The target is mitochondrial glutaredoxin-2 from Elasmobranchii, the sharks and rays, a member of a family of small thiol-disulfide exchange enzymes.

Target sequence: MVACLWCTHVSTRLPSVRMGQLFTKLPEAQREAALHFIRNQVVQNCVVIFSKTYCPYCAKAKGIFEEIGANFKAIELDQRKDGDHIQNTLAELTGARTVPRVFVNGKCIGGASDTHKLHSSGKLLPLVLRCSPPCKWDDSYSLPRSH

Starting binder: SLLSEEEFEKLYEKMRKELDRAMEEEGIDDMDKNFKRDMKEQAEEFVEIVRDEAKGKTKEEIKREFRDFGRELIELIRAYRRRRRRRRRQ

In silico complex, binder last:
């Protein structure tokens, strides 16, 4: 019923939905914890790869950064109990659920395809070299309230 | 690209069927839902990348890429099963 009442009470009127059937995407506490974690990693590290240990495109993205000599922080979501919450929050922030999710200098550059394109065009290394931690968190990553 | 959309879909379906067969053979079940979703998502990312790069490639190069990636995923499925077995025994 209450599509945009994320910050307020659920409407007491439910004309088509009984029992206050709430469409919750992610428990608010878990979402806020995941957002805090993501922000901290992205601010503290020039290159952050949200990853899973068994995913081939995660390995390929890591290889690209190794090839250009860039240090990176890999967050292996499959090795964390909160990995699903982080992955879902990344999807809300960046528009894509897939791994890898790659951040350079505080900004999401995309996934494996985007990383490869930047690398093959010679643009990836300059993005990394411009980084001066602590990196600036992009305030445009505010999560939509209608989730 | 030299491949039609129908030809891309046939290559993807063949690769997907091979992956499904490998998962069944290795006993990847409902307890492995996240792994199964991850494999599907990796295959979808592969197809997107191949479509983006198709202009510069022959049909044979693209078919080889599907075979090679399919083999890589199958080996990953086998490695995942070995890791899962070790965890359950330890």
């Amino acid at each position: 019923m209450v599509a945009c009442l994320w910050c307020t009470h659920v409407s007491t009127r439910l004309p088509s939905v009984r029992m206050g059937q709430l469409f919750t995407k992610l428990p608010e506490a878990q979402r806020e914890a995941a957002l805090h974690f993501i922000r901290n990693q992205v601010v503290q590290n020039c290159v952050v790869i949200f990853s899973k240990t068994y995913c081939p495109y995660c390995a390929k993205a890591k290889g690209i950064f190794e090839e250009i000599g860039a240090n990176f922080k890999a967050i292996e979501l499959d090795q964390r109990k909160d990995g699903d919450h982080i992955q879902n929050t990344l999807a809300e922030l960046t528009g894509a659920r897939t791994v890898p999710r790659v951040f350079v200098n505080g900004k999401c550059i995309g996934g494996a395809s985007d990383t490869h394109k930047l690398h093959s065009s010679g643009k990836l290394l300059p993005l990394v070299l411009r980084c001066s931690p602590p990196c600036k968190w992009d305030d445009s990553y505010s999560l939509p309230r209608s989730h | 690209s030299l491949l039609s959309e129908e030809e891309f879909e046939k290559l993807y379906e063949k690769m997907r069927k091979e992956l499904d067969r490998a998962m069944e053979e290795e006993g990847i079940d409902d307890m492995d839902k996240n792994f199964k979703r991850d494999m599907k998502e990796q295959a979808e990312e592969f197809v997107e990348i191949v479509r983006d790069e198709a202009k510069g490639k022959t049909k044979e190069e693209i078919k080889r890429e599907f075979r090679d990636f399919g083999r890589e995923l199958i080996e990953l499925i086998r490695a995942y099963r070995r890791r899962r077995r070790r965890r359950r025994r330890q």

The site centers on the target's Y54, C55, P56 and Y57, where a loop enters a helix. Nearby lie its loop residues K52 and R97 to P100, and a helical stretch from A112 to K117. The binder, a 90-residue minibinder, meets this surface with its second and third helices. Nothing here is measured in the laboratory; all structures and binding effects are computed predictions. Each mutant is made from the working design, the best so far, and compared with it.

Does the D52→Q, K63→R mutant hold on to the target more tightly? Prediction: seemingly not; its grip stays similar. Binder D52 gives up a salt bridge to target K117, and the glutamine only grazes that area, so the bridge looks dispensable. Position 63 makes no lasting contact either way. The starting binder remains the working design.

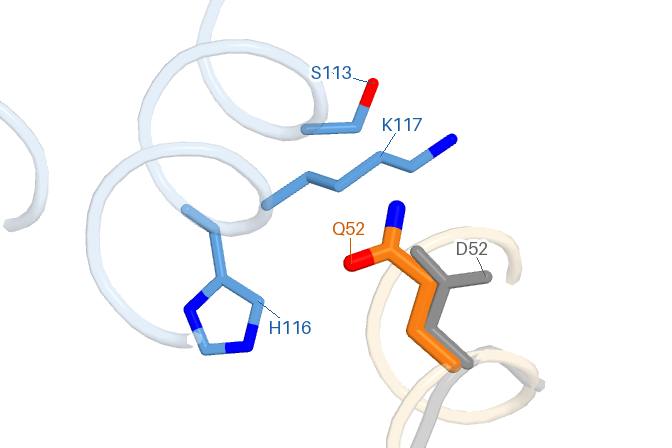
D52→Q near target S113, H116 and K117, with the old binder overlaid on the new pose, the old side chain gray, the new one orange and target residues blue. Only one of the repeated predictions is pictured each time, with dashes for its possible hydrogen bonds; a bond that most other predictions lack is treated as absent in the text.

Does binding get worse or better with E45→K, E72→Q and L76→Q? Prediction: much worse, most likely. No reliable binding arrangement emerges. Reversing the charge beside target Y57, removing the salt bridge to target K60 and putting a polar group against target P56 could each contribute.

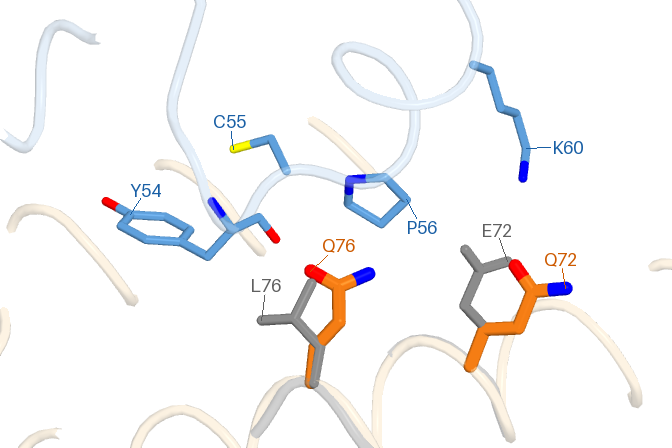
L76→Q and E72→Q, overlaid on the earlier pose, near target Y54, P56 and K60.

What is the verdict on D52→Q, F69→V and E72→H: tighter, looser or the same? Prediction: far looser. The model cannot place this mutant with confidence. Since D52→Q has already been tolerated, suspicion falls on the other two: valine is much smaller than the ring covering target P56 and Y57, and histidine lacks the negative charge that pairs with target K60.

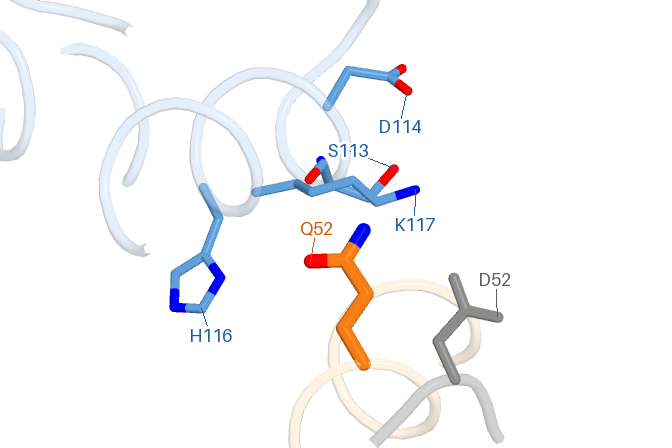
D52→Q beside target S113, H116 and K117.

Do D38→I, Q42→H and I49→R give a firmer hold? Prediction: seemingly not; the grip loosens greatly. In the working design, D38 forms a salt bridge with target K52 and a hydrogen bond with Y54, Q42 bonds to the target backbone at Y57 and V99, and I49 rests on target Y57 and S113. Disturbing all three leaves no convincing complex.

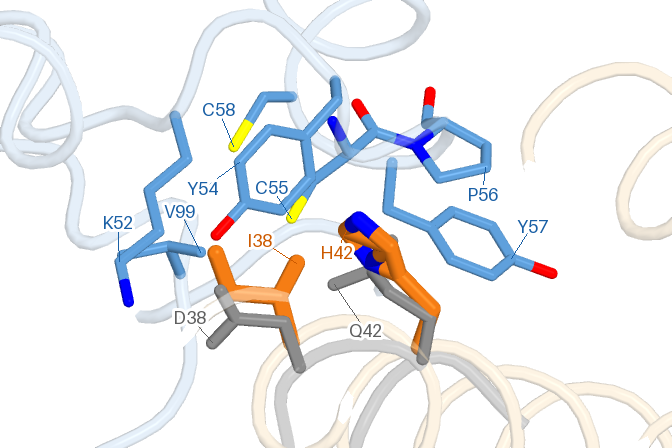
Q42→H and D38→I, overlaid on the earlier pose, near target K52, Y54, Y57 and V99.

Is binding better or worse after F46→I, E53→D and F69→R? Prediction: far worse, most likely. The binder's position becomes uncertain. Both phenylalanines lie against target Y57, so the tyrosine may miss its aromatic neighbors, while the shorter acid at binder position 53 may fall short of target H116.

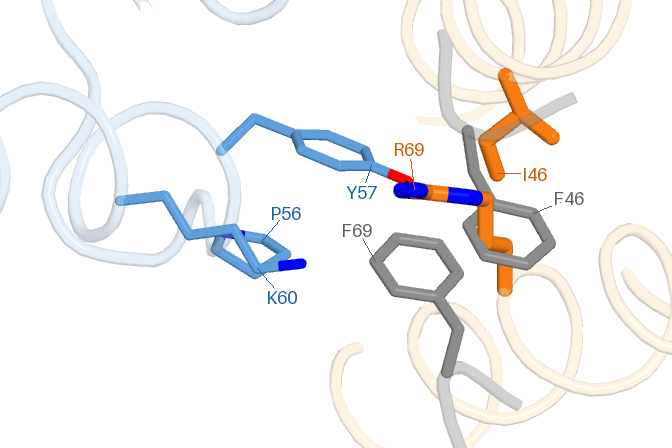
F69→R and F46→I near target P56, Y57 and K60.

Tighter, looser or the same with N34→S, M39→F and E72→A? Prediction: much looser. No dependable fit is found. Binder N34 hardly reaches target D84, so it has little to lose. More plausibly, a rigid ring fits against target Y54 less well than flexible methionine, or alanine forfeits the contacts with target P56 and K60.

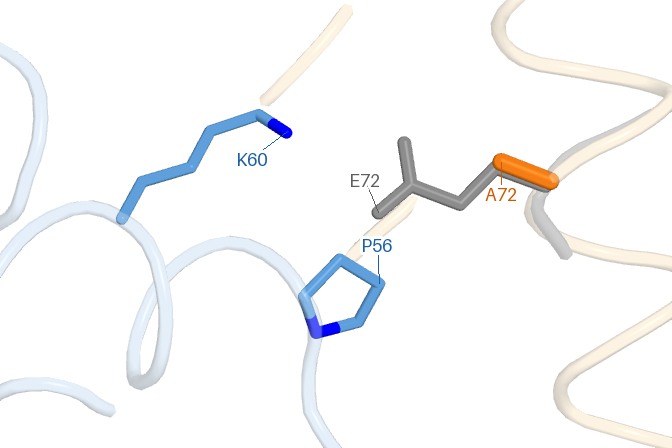
E72→A, overlaid on the earlier pose, near target P56 and K60.

Does the mutant with D38→M, F69→M and L73→F cling more tightly? Prediction: seemingly not; its hold is far weaker. It has no trustworthy docked position. Methionine cannot reproduce the aspartate's salt bridge to target K52, and the other replacements reshape the nonpolar cover over target P56.

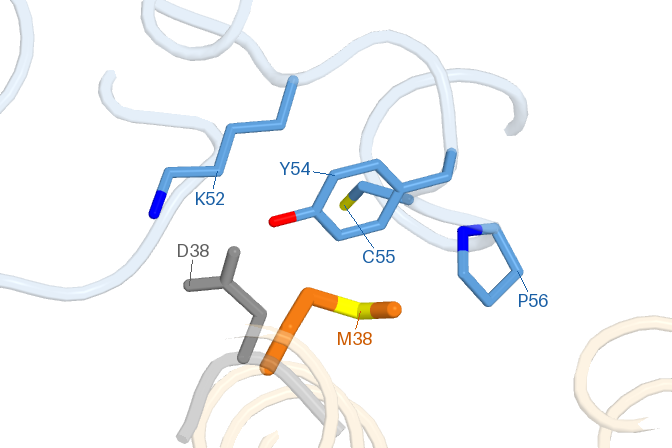
D38→M beside target K52, Y54, C55 and P56.

Do N34→L, Q42→A and L76→D make binding worse or better? Prediction: much worse, most likely. The complex is left undefined. Alanine has no amide to bond with the target backbone, and aspartate brings a charge to target P56, whose ring offers it no partner. Either could be costly.

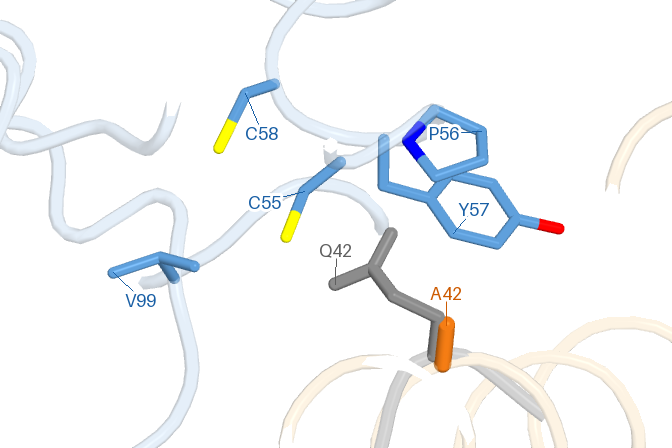
Q42→A, overlaid on the earlier pose, near target C55, P56, Y57 and V99.

What is the verdict on N34→S, F46→H and L76→I? Prediction: far tighter. The serine hydrogen bonds to target K52, where asparagine only brushed D84. Histidine keeps a ring against target Y57 and adds a hydrogen bond to it, while isoleucine preserves the nonpolar contact with target P56. Adding bonds without sacrificing packing may explain the gain, though no single replacement can be credited. All three enter the working design.

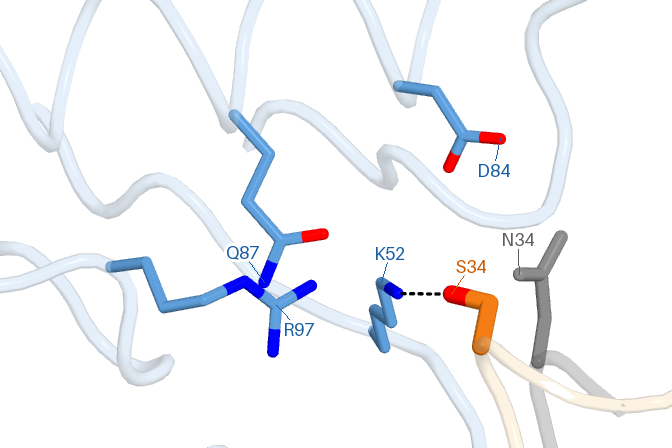
N34→S among target K52, D84, Q87 and R97.

Do E45→P and R83→H strengthen the grip? Prediction: seemingly not; it slackens sharply. The model settles on no clear arrangement. Binder R83 only skims target T53, whereas E45 touches target Y57 and now bonds to the backbone of S113. Proline, which cannot make that bond and tends to kink helices, is the likelier cause.

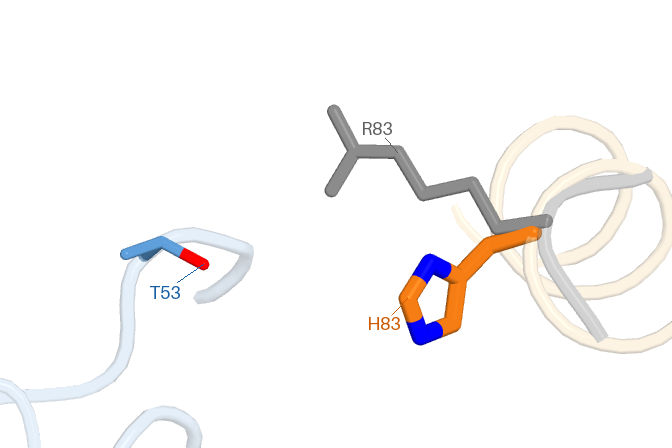
R83→H, overlaid on the earlier pose, near target T53.

Does binding improve or worsen with F35→W and I49→T? Prediction: it most likely worsens greatly. No secure placement results. Tryptophan may be too bulky where phenylalanine meets target Y54. Threonine, smaller and more polar than isoleucine, may poorly fill the space among target Y57, A112, S113 and H116.

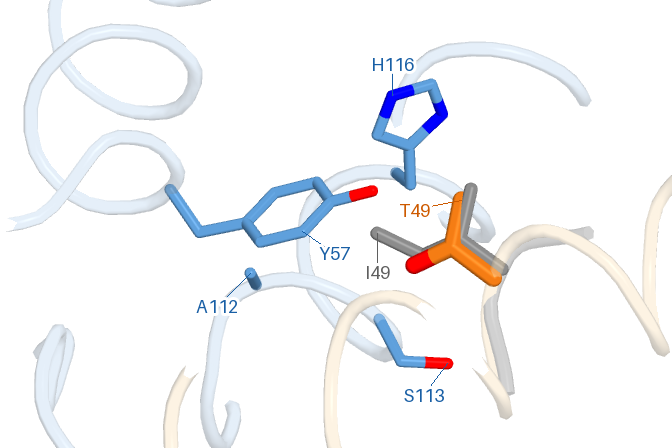
I49→T, overlaid on the earlier pose, among target Y57, A112, S113 and H116.

Tighter, looser or unchanged with E45→D, D52→Q and R83→K? Prediction: tighter. Binder D45 loses the backbone bond to target S113 but lies against both Y57 and A112. Binder Q52 trades the K117 salt bridge and a bond to S113 for hydrogen bonds to the S113 backbone and H116. Binder K83 makes no stable contact. D52→Q brought no gain in its earlier pairing, so any benefit may depend on its surroundings. This mutant becomes the working design.

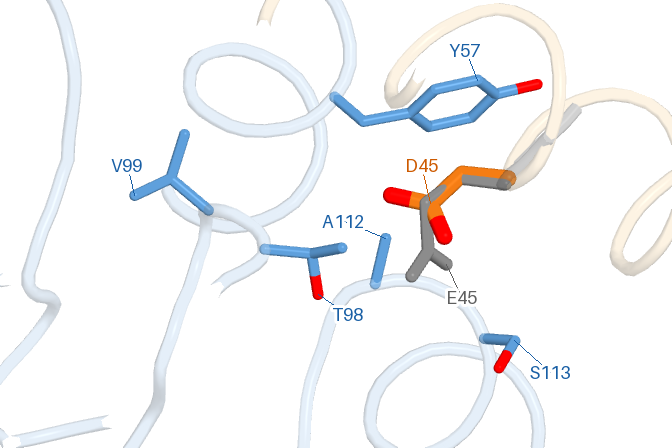
E45→D near target Y57, T98, A112 and S113.

Does the I28→L, E41→G mutant hold on more firmly? Prediction: seemingly yes. Position 28, in a binder loop, stays clear of the target. Glycine gives up a salt bridge to target R97 and most of the contact with T98, while binder D38 gains a hydrogen bond to target Q87. Removing the side chain may let the helix settle differently, but the contacts do not fully explain the improvement. Both replacements are carried forward.

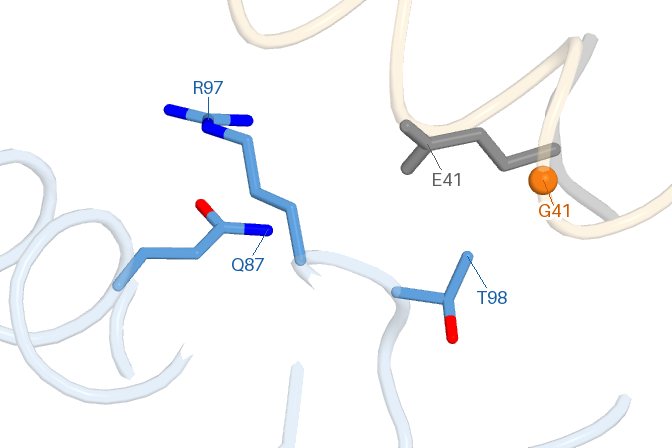
E41→G near target Q87, R97 and T98.

Is binding worse or better with F35→L, Q42→Y and E53→Q? Prediction: far worse, most likely. There is no credible docking. Tyrosine probably crowds the spot where glutamine reaches the target backbone. The mutant also removes a ring from beside target Y54 and neutralizes the acid bonded to target H116.

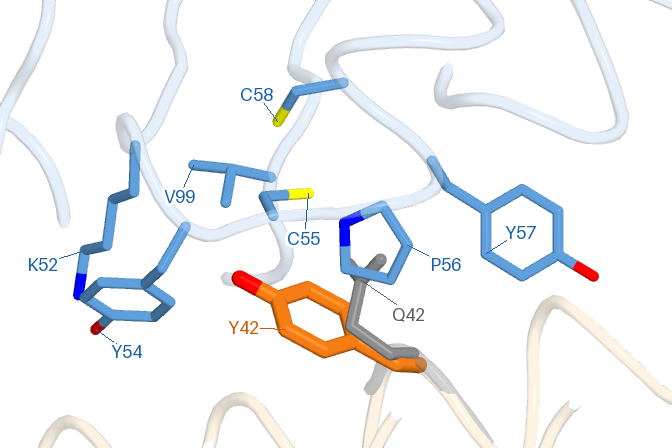
Q42→Y among target C55, P56, Y57 and V99.

How do D45→E and R81→G rate: tighter, looser or the same? Prediction: about the same. Glutamate adds hydrogen bonds to target A112 and S113, and position 81 remains away from the interface. Binder I49 picks up target K60 but leaves A112, and Q42 stops packing against target Y57, so gains and losses may cancel. Either acid seems acceptable at position 45, and the working design stands.

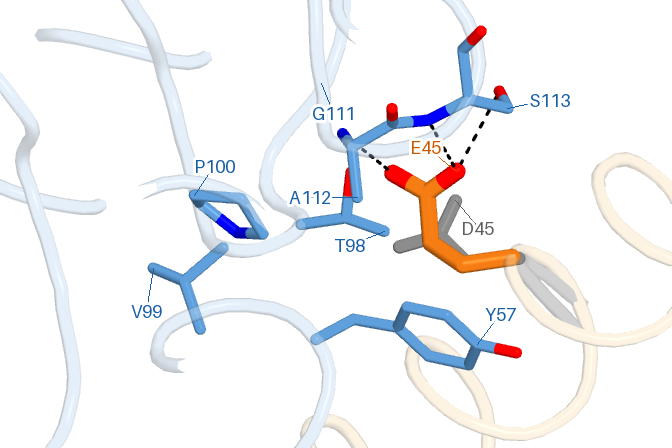
D45→E near target Y57, A112 and S113.

Do M39→V, Q42→R and E48→N tighten the hold? Prediction: seemingly not; it weakens greatly. The binder finds no well-defined seat. Shorter side chains may lose touch with target Y54 and S113, and arginine is a long, charged substitute for the amide at position 42. Every mutant that alters Q42 fares badly, though none alters it alone.

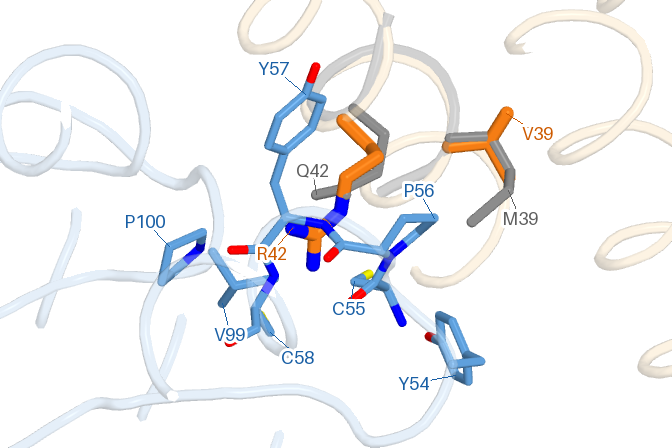
Q42→R and M39→V, overlaid on the earlier pose, near target Y54, P56, Y57 and V99.

Does binding get better or worse with D45→N and L73→F? Prediction: much worse, most likely. Asparagine keeps the contacts with target Y57 and A112 and adds a bond to the V99 backbone, but phenylalanine loses leucine's contact with target P56. Binder S34 also loses a bond to target D84, and D38 its contact with target C55. A poorly fitting ring may shift the binder, although the lost charge could matter too.

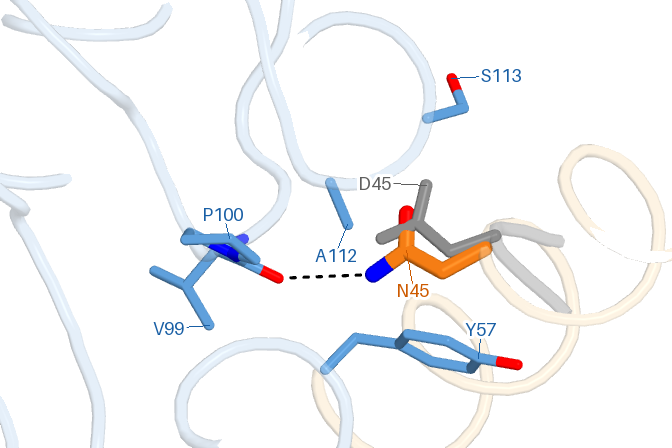
D45→N near target Y57, V99 and A112.

And the verdict on F69→Y, L73→S and I76→M? Prediction: far looser. Binder positions 69 and 73 both let go of target P56, although the tyrosine still meets Y57 and the methionine touches Y54 and P56. Binder D38 and M39 lose packing contacts, and Q42 loses its bond to the target backbone at Y57. Uncovering the proline seems to unsettle the center of the interface.

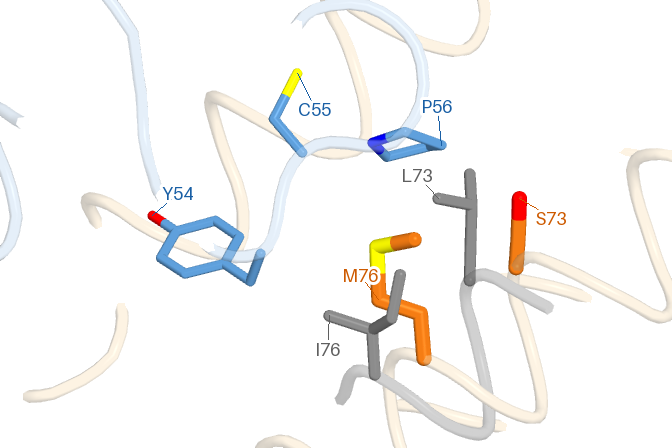
I76→M and L73→S near target Y54, C55 and P56.

The best design overall is thus the working design, with I28→L, N34→S, E41→G, E45→D, F46→H, D52→Q, L76→I and R83→K. Its interface is modelled with confidence, and it is predicted to bind far better than the starting binder.

Final binder: SLLSEEEFEKLYEKMRKELDRAMEEEGLDDMDKSFKRDMKGQAEDHVEIVRQEAKGKTKEEIKREFRDFGRELIEIIRAYRRKRRRRRRQ

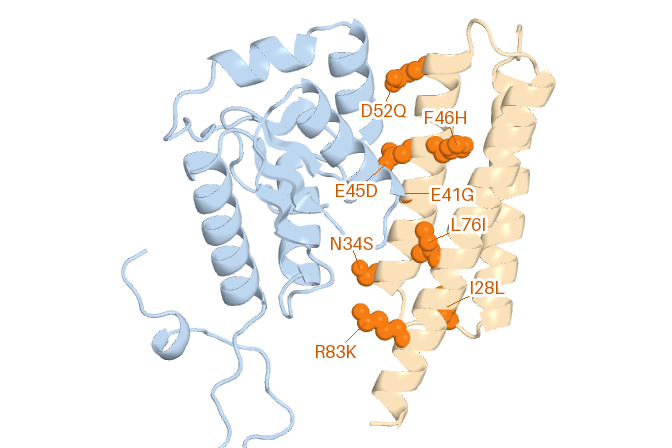
The whole final complex, with the target pale blue, the binder pale orange and side chains that differ from the start as orange spheres.

So what does this target want? Because the replacements come in groups, the lessons for single positions are inferences. The predictions favor a close nonpolar cover for target P56 from binder F69, L73 and isoleucine or leucine at 76, with E72 alongside. They favor F35 and M39 against target Y54, and I49 and a ring at 46 against target Y57, preferably one that can hydrogen bond, as histidine does.

Among the binder's polar positions, they favor glutamine at 42 to reach the target backbone, aspartate at 38 and serine at 34 to engage target K52, an acid at 45, and Q52 and E53 to bond with target H116. Salt bridges to target R97 and K117 appear expendable. The predictions discourage replacing Q42 or D38, putting proline in the second helix, and making the side chains around target P56 smaller, much bulkier or more polar.